Client: How does a binder grip a mostly helical surface where acidic side chains lie among leucines, arginines and a phenylalanine? My target is an MmcQ/YjbR family DNA-binding protein.

Its sequence is: MSLSPSLHSLVRDVALQQANAEEMPFAGTWEAFKVKGKWFALLGMLNGKQILNVKVDPFEGERLRETYRGITPGYHMNKRHWITITEGEDVPAELVKELVVDSYRLVSGL

My starting nanobody, numbered sequentially along the chain, is: EVQLVESGGGVVQPGGSLRLSCVASRIILGGRSTAWYRQTPGNQRDWLATIFASGLKLYADSVKGRFTVSRDNAKNTVYLQMNSLRPEDTALYYCRDSMNGYWGQGTLVTVSS

Folding the sequences together gives this model.
Amino acid sequence: MSLSPSLHSLVRDVALQQANAEEMPFAGTWEAFKVKGKWFALLGMLNGKQILNVKVDPFEGERLRETYRGITPGYHMNKRHWITITEGEDVPAELVKELVVDSYRLVSGL
Amino acid sequence: EVQLVESGGGVVQPGGSLRLSCVASRIILGGRSTAWYRQTPGNQRDWLATIFASGLKLYADSVKGRFTVSRDNAKNTVYLQMNSLRPEDTALYYCRDSMNGYWGQGTLVTVSS
Repeated sequence: MSLSPSLHSLVRDVALQQANAEEMPFAGTWEAFKVKGKWFALLGMLNGKQILNVKVDPFEGERLRETYRGITPGYHMNKRHWITITEGEDVPAELVKELVVDSYRLVSGL
Repeated sequence: EVQLVESGGGVVQPGGSLRLSCVASRIILGGRSTAWYRQTPGNQRDWLATIFASGLKLYADSVKGRFTVSRDNAKNTVYLQMNSLRPEDTALYYCRDSMNGYWGQGTLVTVSS
């Protein structure tokens, strides 16, 4: 058992628990999670740190970026609808889990 | 289609309390994130609070400690309990379903002597 799971390990666990979620490699070193053929979470590296891209409601995304240093506009994604979460910053693990689930629900429409 | 209906607004004196309600049709709020916003005349809507599907709650600094968001799944209702109200809390209050981007119609809160 991991005593201190990484961002990617945490996200992988949550994403694969979602119904009909599919994991696949993306762009060499990235991992993507899809539902109904659409991405809801992408895992990668930026400046030596693990990152996560998730889809968000634009209004919520704006506030999250203002509240957390570790949340920035979606790296290589539509900046209005996507955010990037960077490991080792101020974003609690429980919020990361919620944001992955919210992204899944946004993309799947339930 | 999907509708969100806010209620519980009214006129209250400074220092008073109000509880706002947001009831949804055609969606179940218990499995979704719901947020509260407010809008003053001539300004954009300001975010106040979010309750996530799990029950995790997030607040704007301007209302932290005074406002509480909660959900009653049996009534398919999300609440905003507003305490220690101030004149600057006077606004039209909206709930929003973040998952589908729907807004309610709004309920007016007026804080004045």

Consultant: It has to cover the greasy patches while giving partners to any charges it shields from water. All the structures and outcomes here are predictions from modeled complexes, not measurements.

Client: The binder's F52, in CDR2, rests against the target's L95 and E98. How does F52Q alter the interaction?

Consultant: The predicted interaction is diminished. No reliable pose emerges, so I can only infer that flexible, polar glutamine is a poor substitute for the ring's packing.

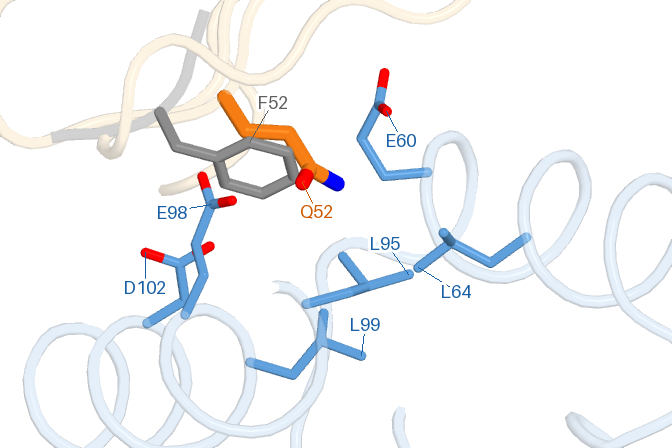
F52Q, with the old side chain gray, the new one orange and target residues, including L95 and E98, blue. Each close-up shows one of several predicted models, with close polar atoms joined by dashes; a bond that most other predictions lack is treated as absent in the text.

Client: In CDR3, R96 forms a salt bridge with target D57 and leans on target F59. What does R96H do to the strength of the complex?

Consultant: It is predicted to weaken it. The binder's placement becomes uncertain, but a shorter, mostly neutral histidine would probably give up the salt bridge.

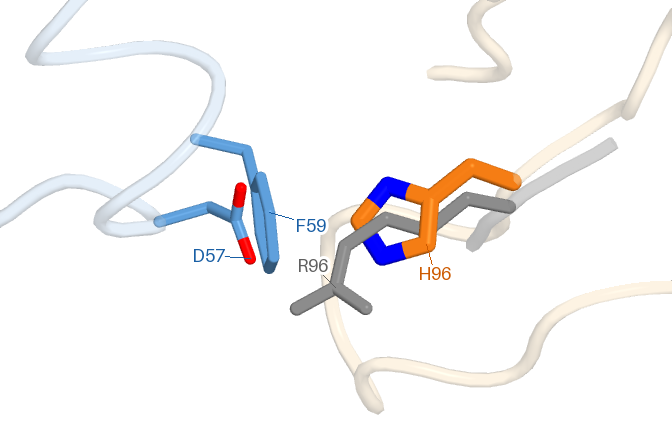
R96H beside target D57 and F59.

Client: L56 in CDR2 lies against target E94, L95 and E98. Would L56P hurt how the binder sticks?

Consultant: Yes, it's predicted to hurt, so the starting sequence remains the working design. There is no dependable pose to inspect, though proline may distort the loop by restricting its backbone.

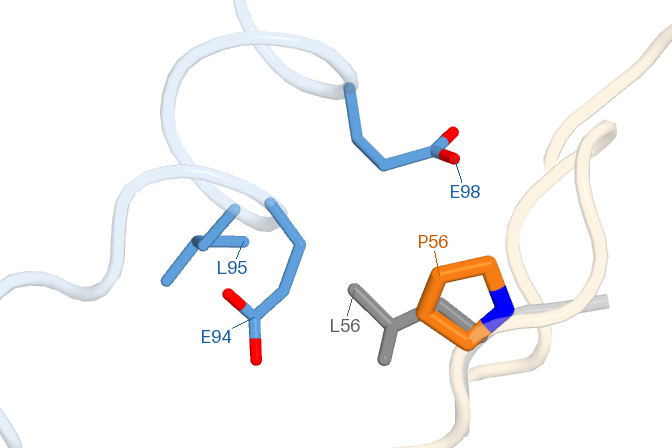
L56P laid onto the earlier pose, near target E94, L95 and E98.

Client: M99 in CDR3 touches target D102 and L106. Does M99I leave binding unchanged?

Consultant: No, predicted binding goes up greatly, and M99I enters the working design. Isoleucine keeps both contacts and adds target R105, while binder T50 gains a hydrogen bond to target E60. A stiffer, branched side chain probably fits this helix more snugly.

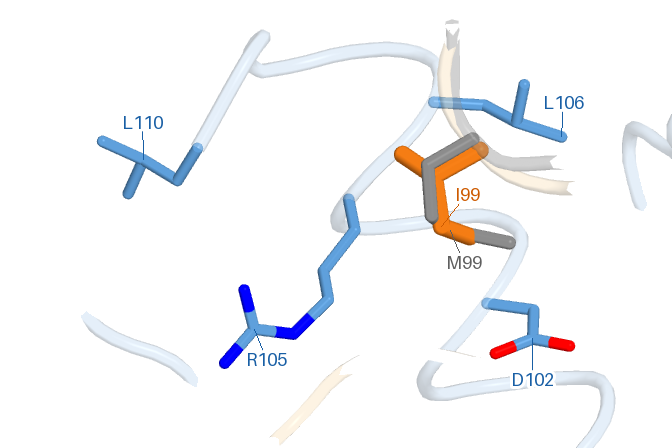
M99I among target D102, R105, L106 and L110.

Client: Back to binder F52, against target L95 and E98. Does F52Y tend to improve or spoil binding?

Consultant: It improves predicted binding by a wide margin, making the working design M99I/F52Y. The ring keeps its packing and also meets target E60, and tyrosine hydrogen-bonds to target E60 and R63. The added hydroxyl seems to satisfy charged groups bordering the greasy patch. Binder T50 switches its hydrogen bond from E60 to R63, and the backbone of binder A53 bonds to E98.

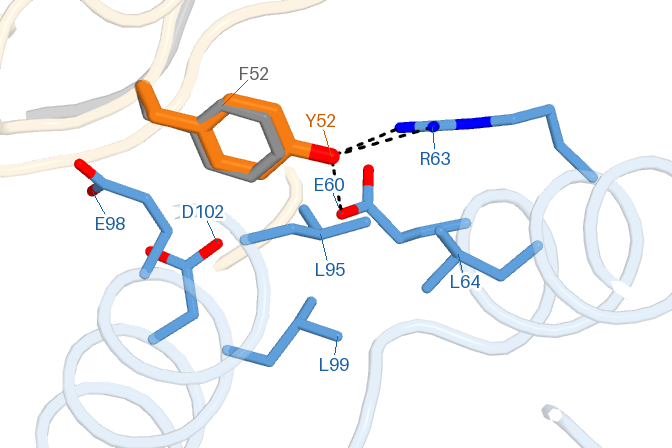
F52Y with target E60, R63, L95 and E98.

Client: Given those bonds and that packing at Y52, how would Y52H change the binder's engagement?

Consultant: It sharply weakens modeled engagement. Histidine bonds to target R63 and E98 but loses E60 and L95, and binder R32, S33 and S54 each lose a hydrogen bond. The smaller ring apparently cannot span the site.

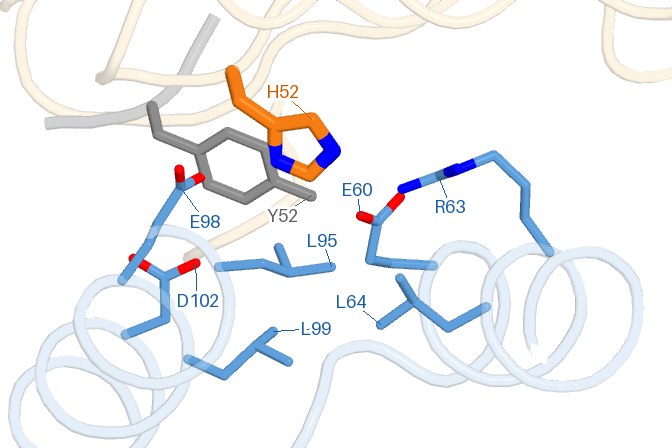
Y52H with target E60, R63, L95 and E98.

Client: The binder's S98, in CDR3, sits against target D57. How does S98N alter the interaction?

Consultant: The predicted interaction is enhanced, and the working design becomes M99I/F52Y/S98N. Asparagine sits against D57 just as serine does, so the contacts don't explain the gain.

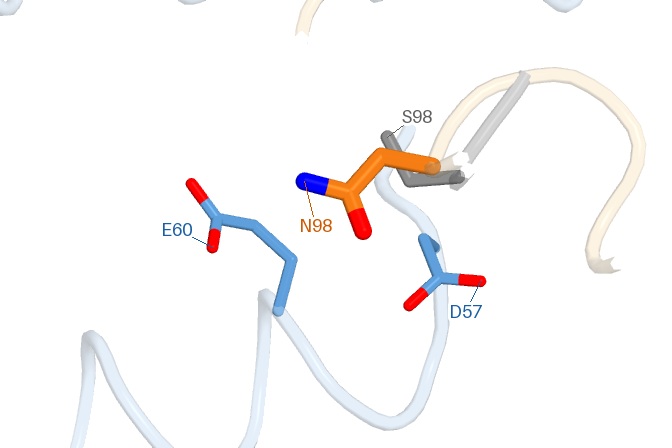
S98N beside target D57 and E60.

Client: S54 in CDR2 hydrogen-bonds to target E98 through both backbone and side chain. What does S54V do to the complex?

Consultant: It is expected to weaken it. Valine keeps the backbone bond and touches target E94 and E98, but has no hydroxyl to offer. Binder R32 and S33 also lose their bonds to target L110 and D102. The added packing seems not to repay those losses.

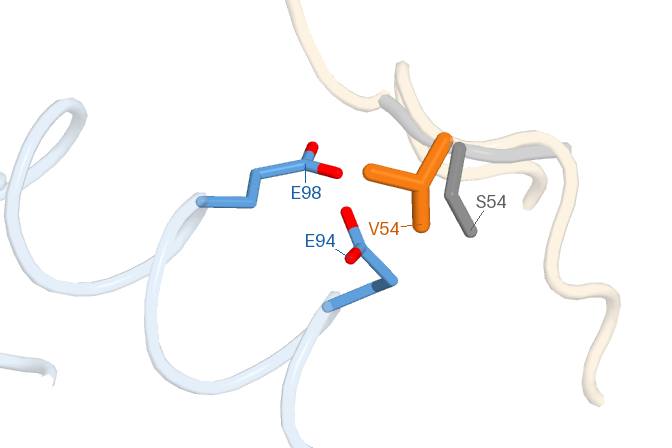
S54V near target E94 and E98, with the old binder laid onto the new pose.

Client: Binder Y52 still bonds to target E60 and R63 and covers L95 and E98. Would Y52A hurt?

Consultant: Yes, it's predicted to hurt badly, and no trustworthy pose results. A methyl group presumably replaces neither the ring's surface nor the hydroxyl's bonds.

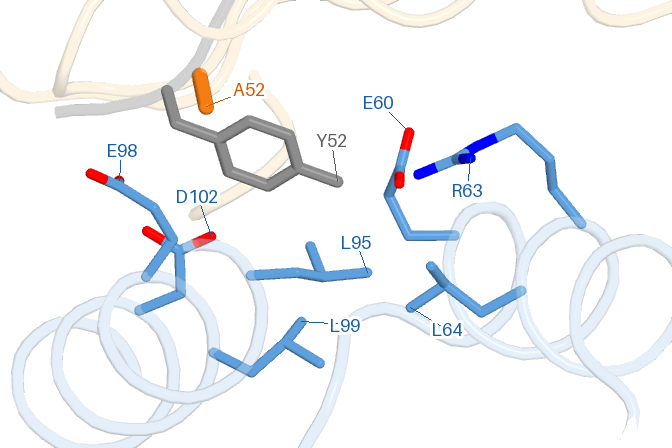
Y52A with target E60, R63, L95 and E98.

Client: Does Y52T, replacing that same tyrosine, leave binding unchanged?

Consultant: No, computed binding falls steeply. The docking is uncertain, but threonine's hydroxyl probably sits too near the backbone to reach tyrosine's partners.

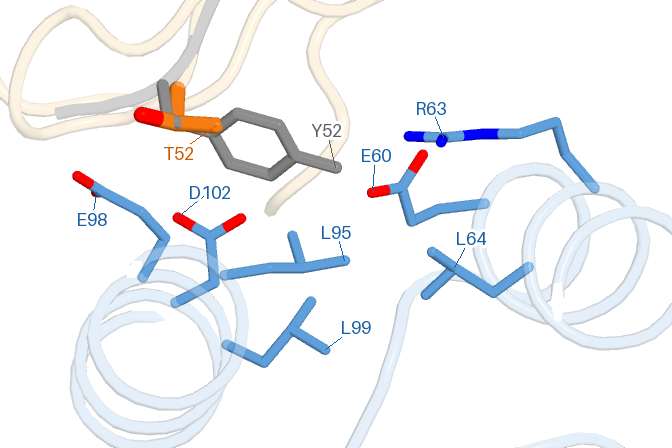
Y52T laid onto the earlier pose, near target E60, R63, L95 and E98.

Client: Binder N98 rests on target D57. Does N98D improve or spoil binding?

Consultant: The prediction is that it spoils it. Aspartate has nearly the same shape but puts a negative charge near target D57 and E60, so repulsion is the likely cause.

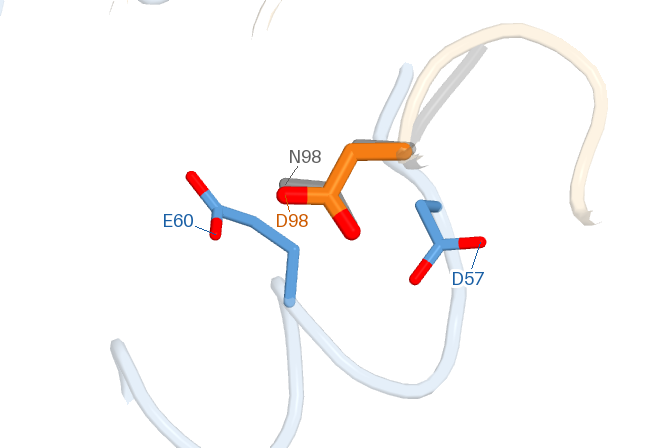
N98D beside target D57 and E60.

Client: A53 in CDR2 makes a backbone hydrogen bond to target E98. How would A53P change engagement?

Consultant: Modeled engagement stays about the same, and the working design keeps alanine. Proline cannot donate that bond, and binder T50 loses its bond to target R63. However, the ring nestles against target E98, V101 and D102, which may compensate.

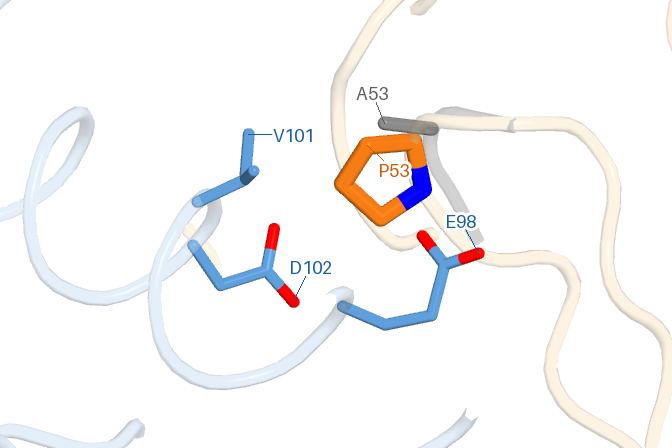
A53P near target E98, V101 and D102.

Client: Binder R96 still pairs with target D57 and lies against F59. How does R96N alter the interaction?

Consultant: The predicted interaction is greatly diminished. Asparagine only grazes D57, with no salt bridge or F59 contact. Together with R96H, this suggests that the position needs arginine's combination of reach and charge.

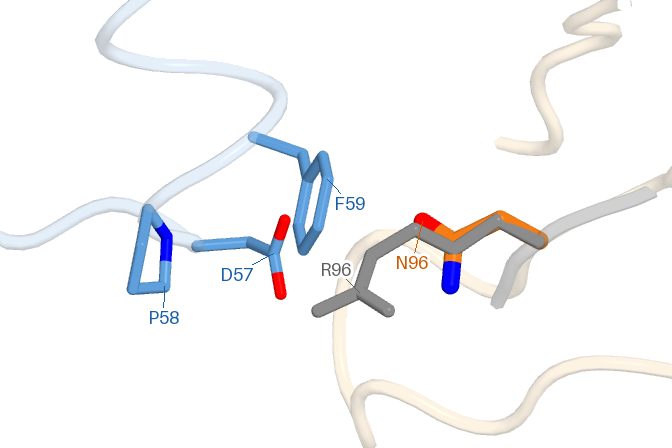
R96N near target D57, P58 and F59.

Client: With N98 now in the binder, and Y52 still linking target E60, R63, L95 and E98, what does Y52H do to the complex?

Consultant: It again weakens the modeled complex greatly. Histidine bonds to target R63 and E98 but misses E60 and L95. Binder N98 picks up a bond to E60, apparently too little to make up for the tyrosine.

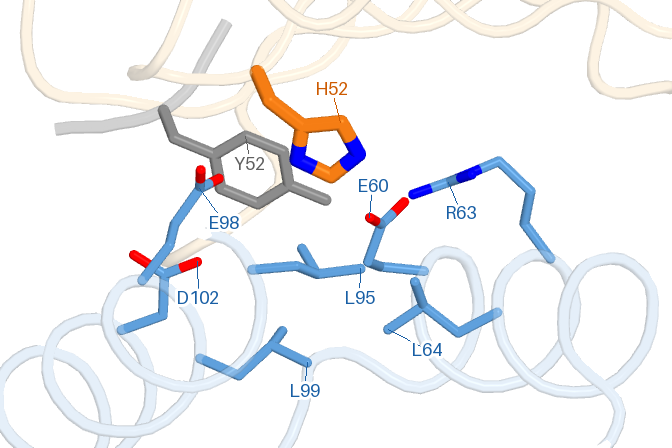
Y52H amid target E60, R63, L95 and E98.

Client: Binder S54 holds target E98 by backbone and side chain. Would S54H hurt?

Consultant: No, it is predicted to have no real effect, so serine stays. Histidine keeps both bonds and touches target E98 and V101, and the backbones of binder G55 and L56 also bond to E98. Preserving a side-chain donor seems to matter more here than adding contacts.

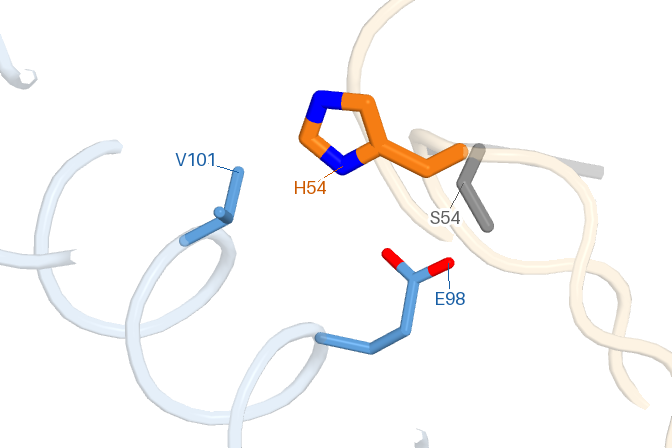
S54H beside target E98 and V101.

Client: T50 in CDR2 hydrogen-bonds to target R63. Does T50R leave binding unchanged?

Consultant: No, predicted binding drops a long way. Arginine forms a salt bridge with target E60, but the R63 bond goes, as does a backbone bond between binder S33 and target D102. A bulky cation near R63 may cost more than the bridge returns.

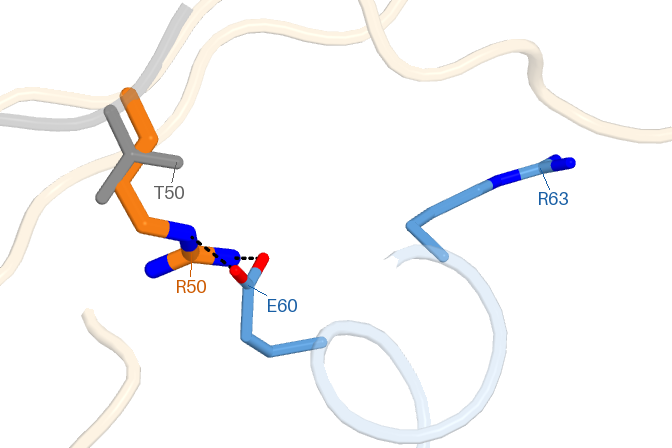
T50R beside target E60 and R63.

Client: Does S54D, replacing the binder serine bonded to target E98, tend to improve or spoil binding?

Consultant: It is expected to spoil it severely. No convincing pose appears, but aspartate would replace a hydrogen-bond donor with a negative charge near target E94 and E98, which probably repel it.

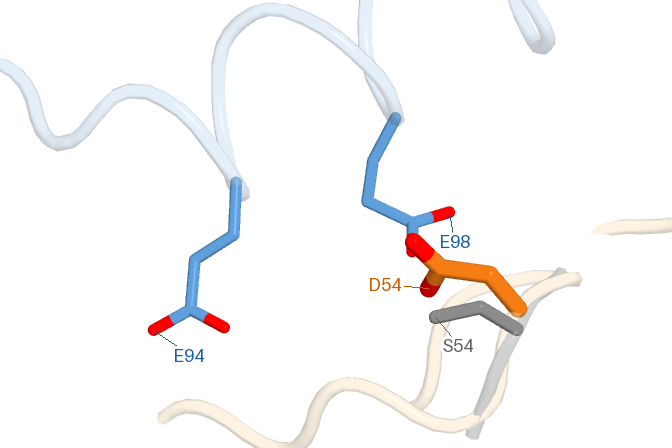
S54D laid onto the earlier pose, near target E94 and E98.

Client: Which design comes out best overall?

Consultant: M99I/F52Y/S98N, which is predicted to bind far better than the start and has a confidently modeled interface.

Its sequence is: EVQLVESGGGVVQPGGSLRLSCVASRIILGGRSTAWYRQTPGNQRDWLATIYASGLKLYADSVKGRFTVSRDNAKNTVYLQMNSLRPEDTALYYCRDNINGYWGQGTLVTVSS

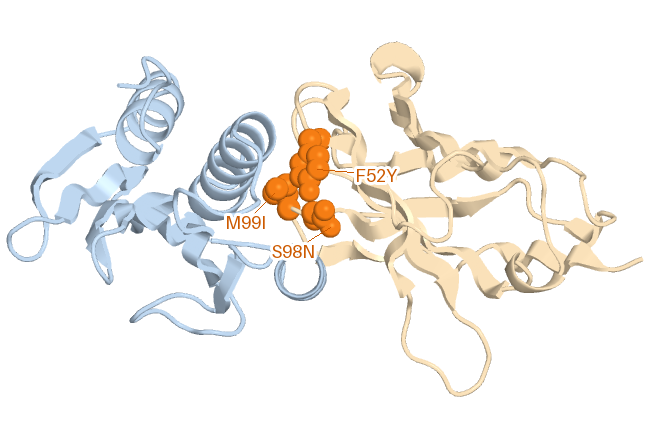
The final complex, with the target pale blue, the binder pale orange and the M99I/F52Y/S98N side chains as orange spheres.

Client: So what does this target want from a binder?

Consultant: The predictions favor tyrosine at binder position 52, where the ring covers target L95 and E98 and the hydroxyl reaches E60 and R63. In CDR3 they favor isoleucine at 99 against target D102, R105 and L106, arginine at 96 for target D57 and F59, and neutral asparagine at 98 beside D57.

Around these, they favor a hydrogen-bond donor such as serine or histidine at 54 for target E98, and threonine over arginine at 50. CDR1 hydrogen bonds and the framework's W47 and W103 complete the modeled interface, though no change tests them directly.

The predictions argue against negative charge at binder positions 54 and 98, smaller side chains at 52 and 96, and proline at 56, although proline is tolerated at 53. Extra contacts alone, even a salt bridge, do not ensure better predicted binding, so weigh each against the bonds it displaces.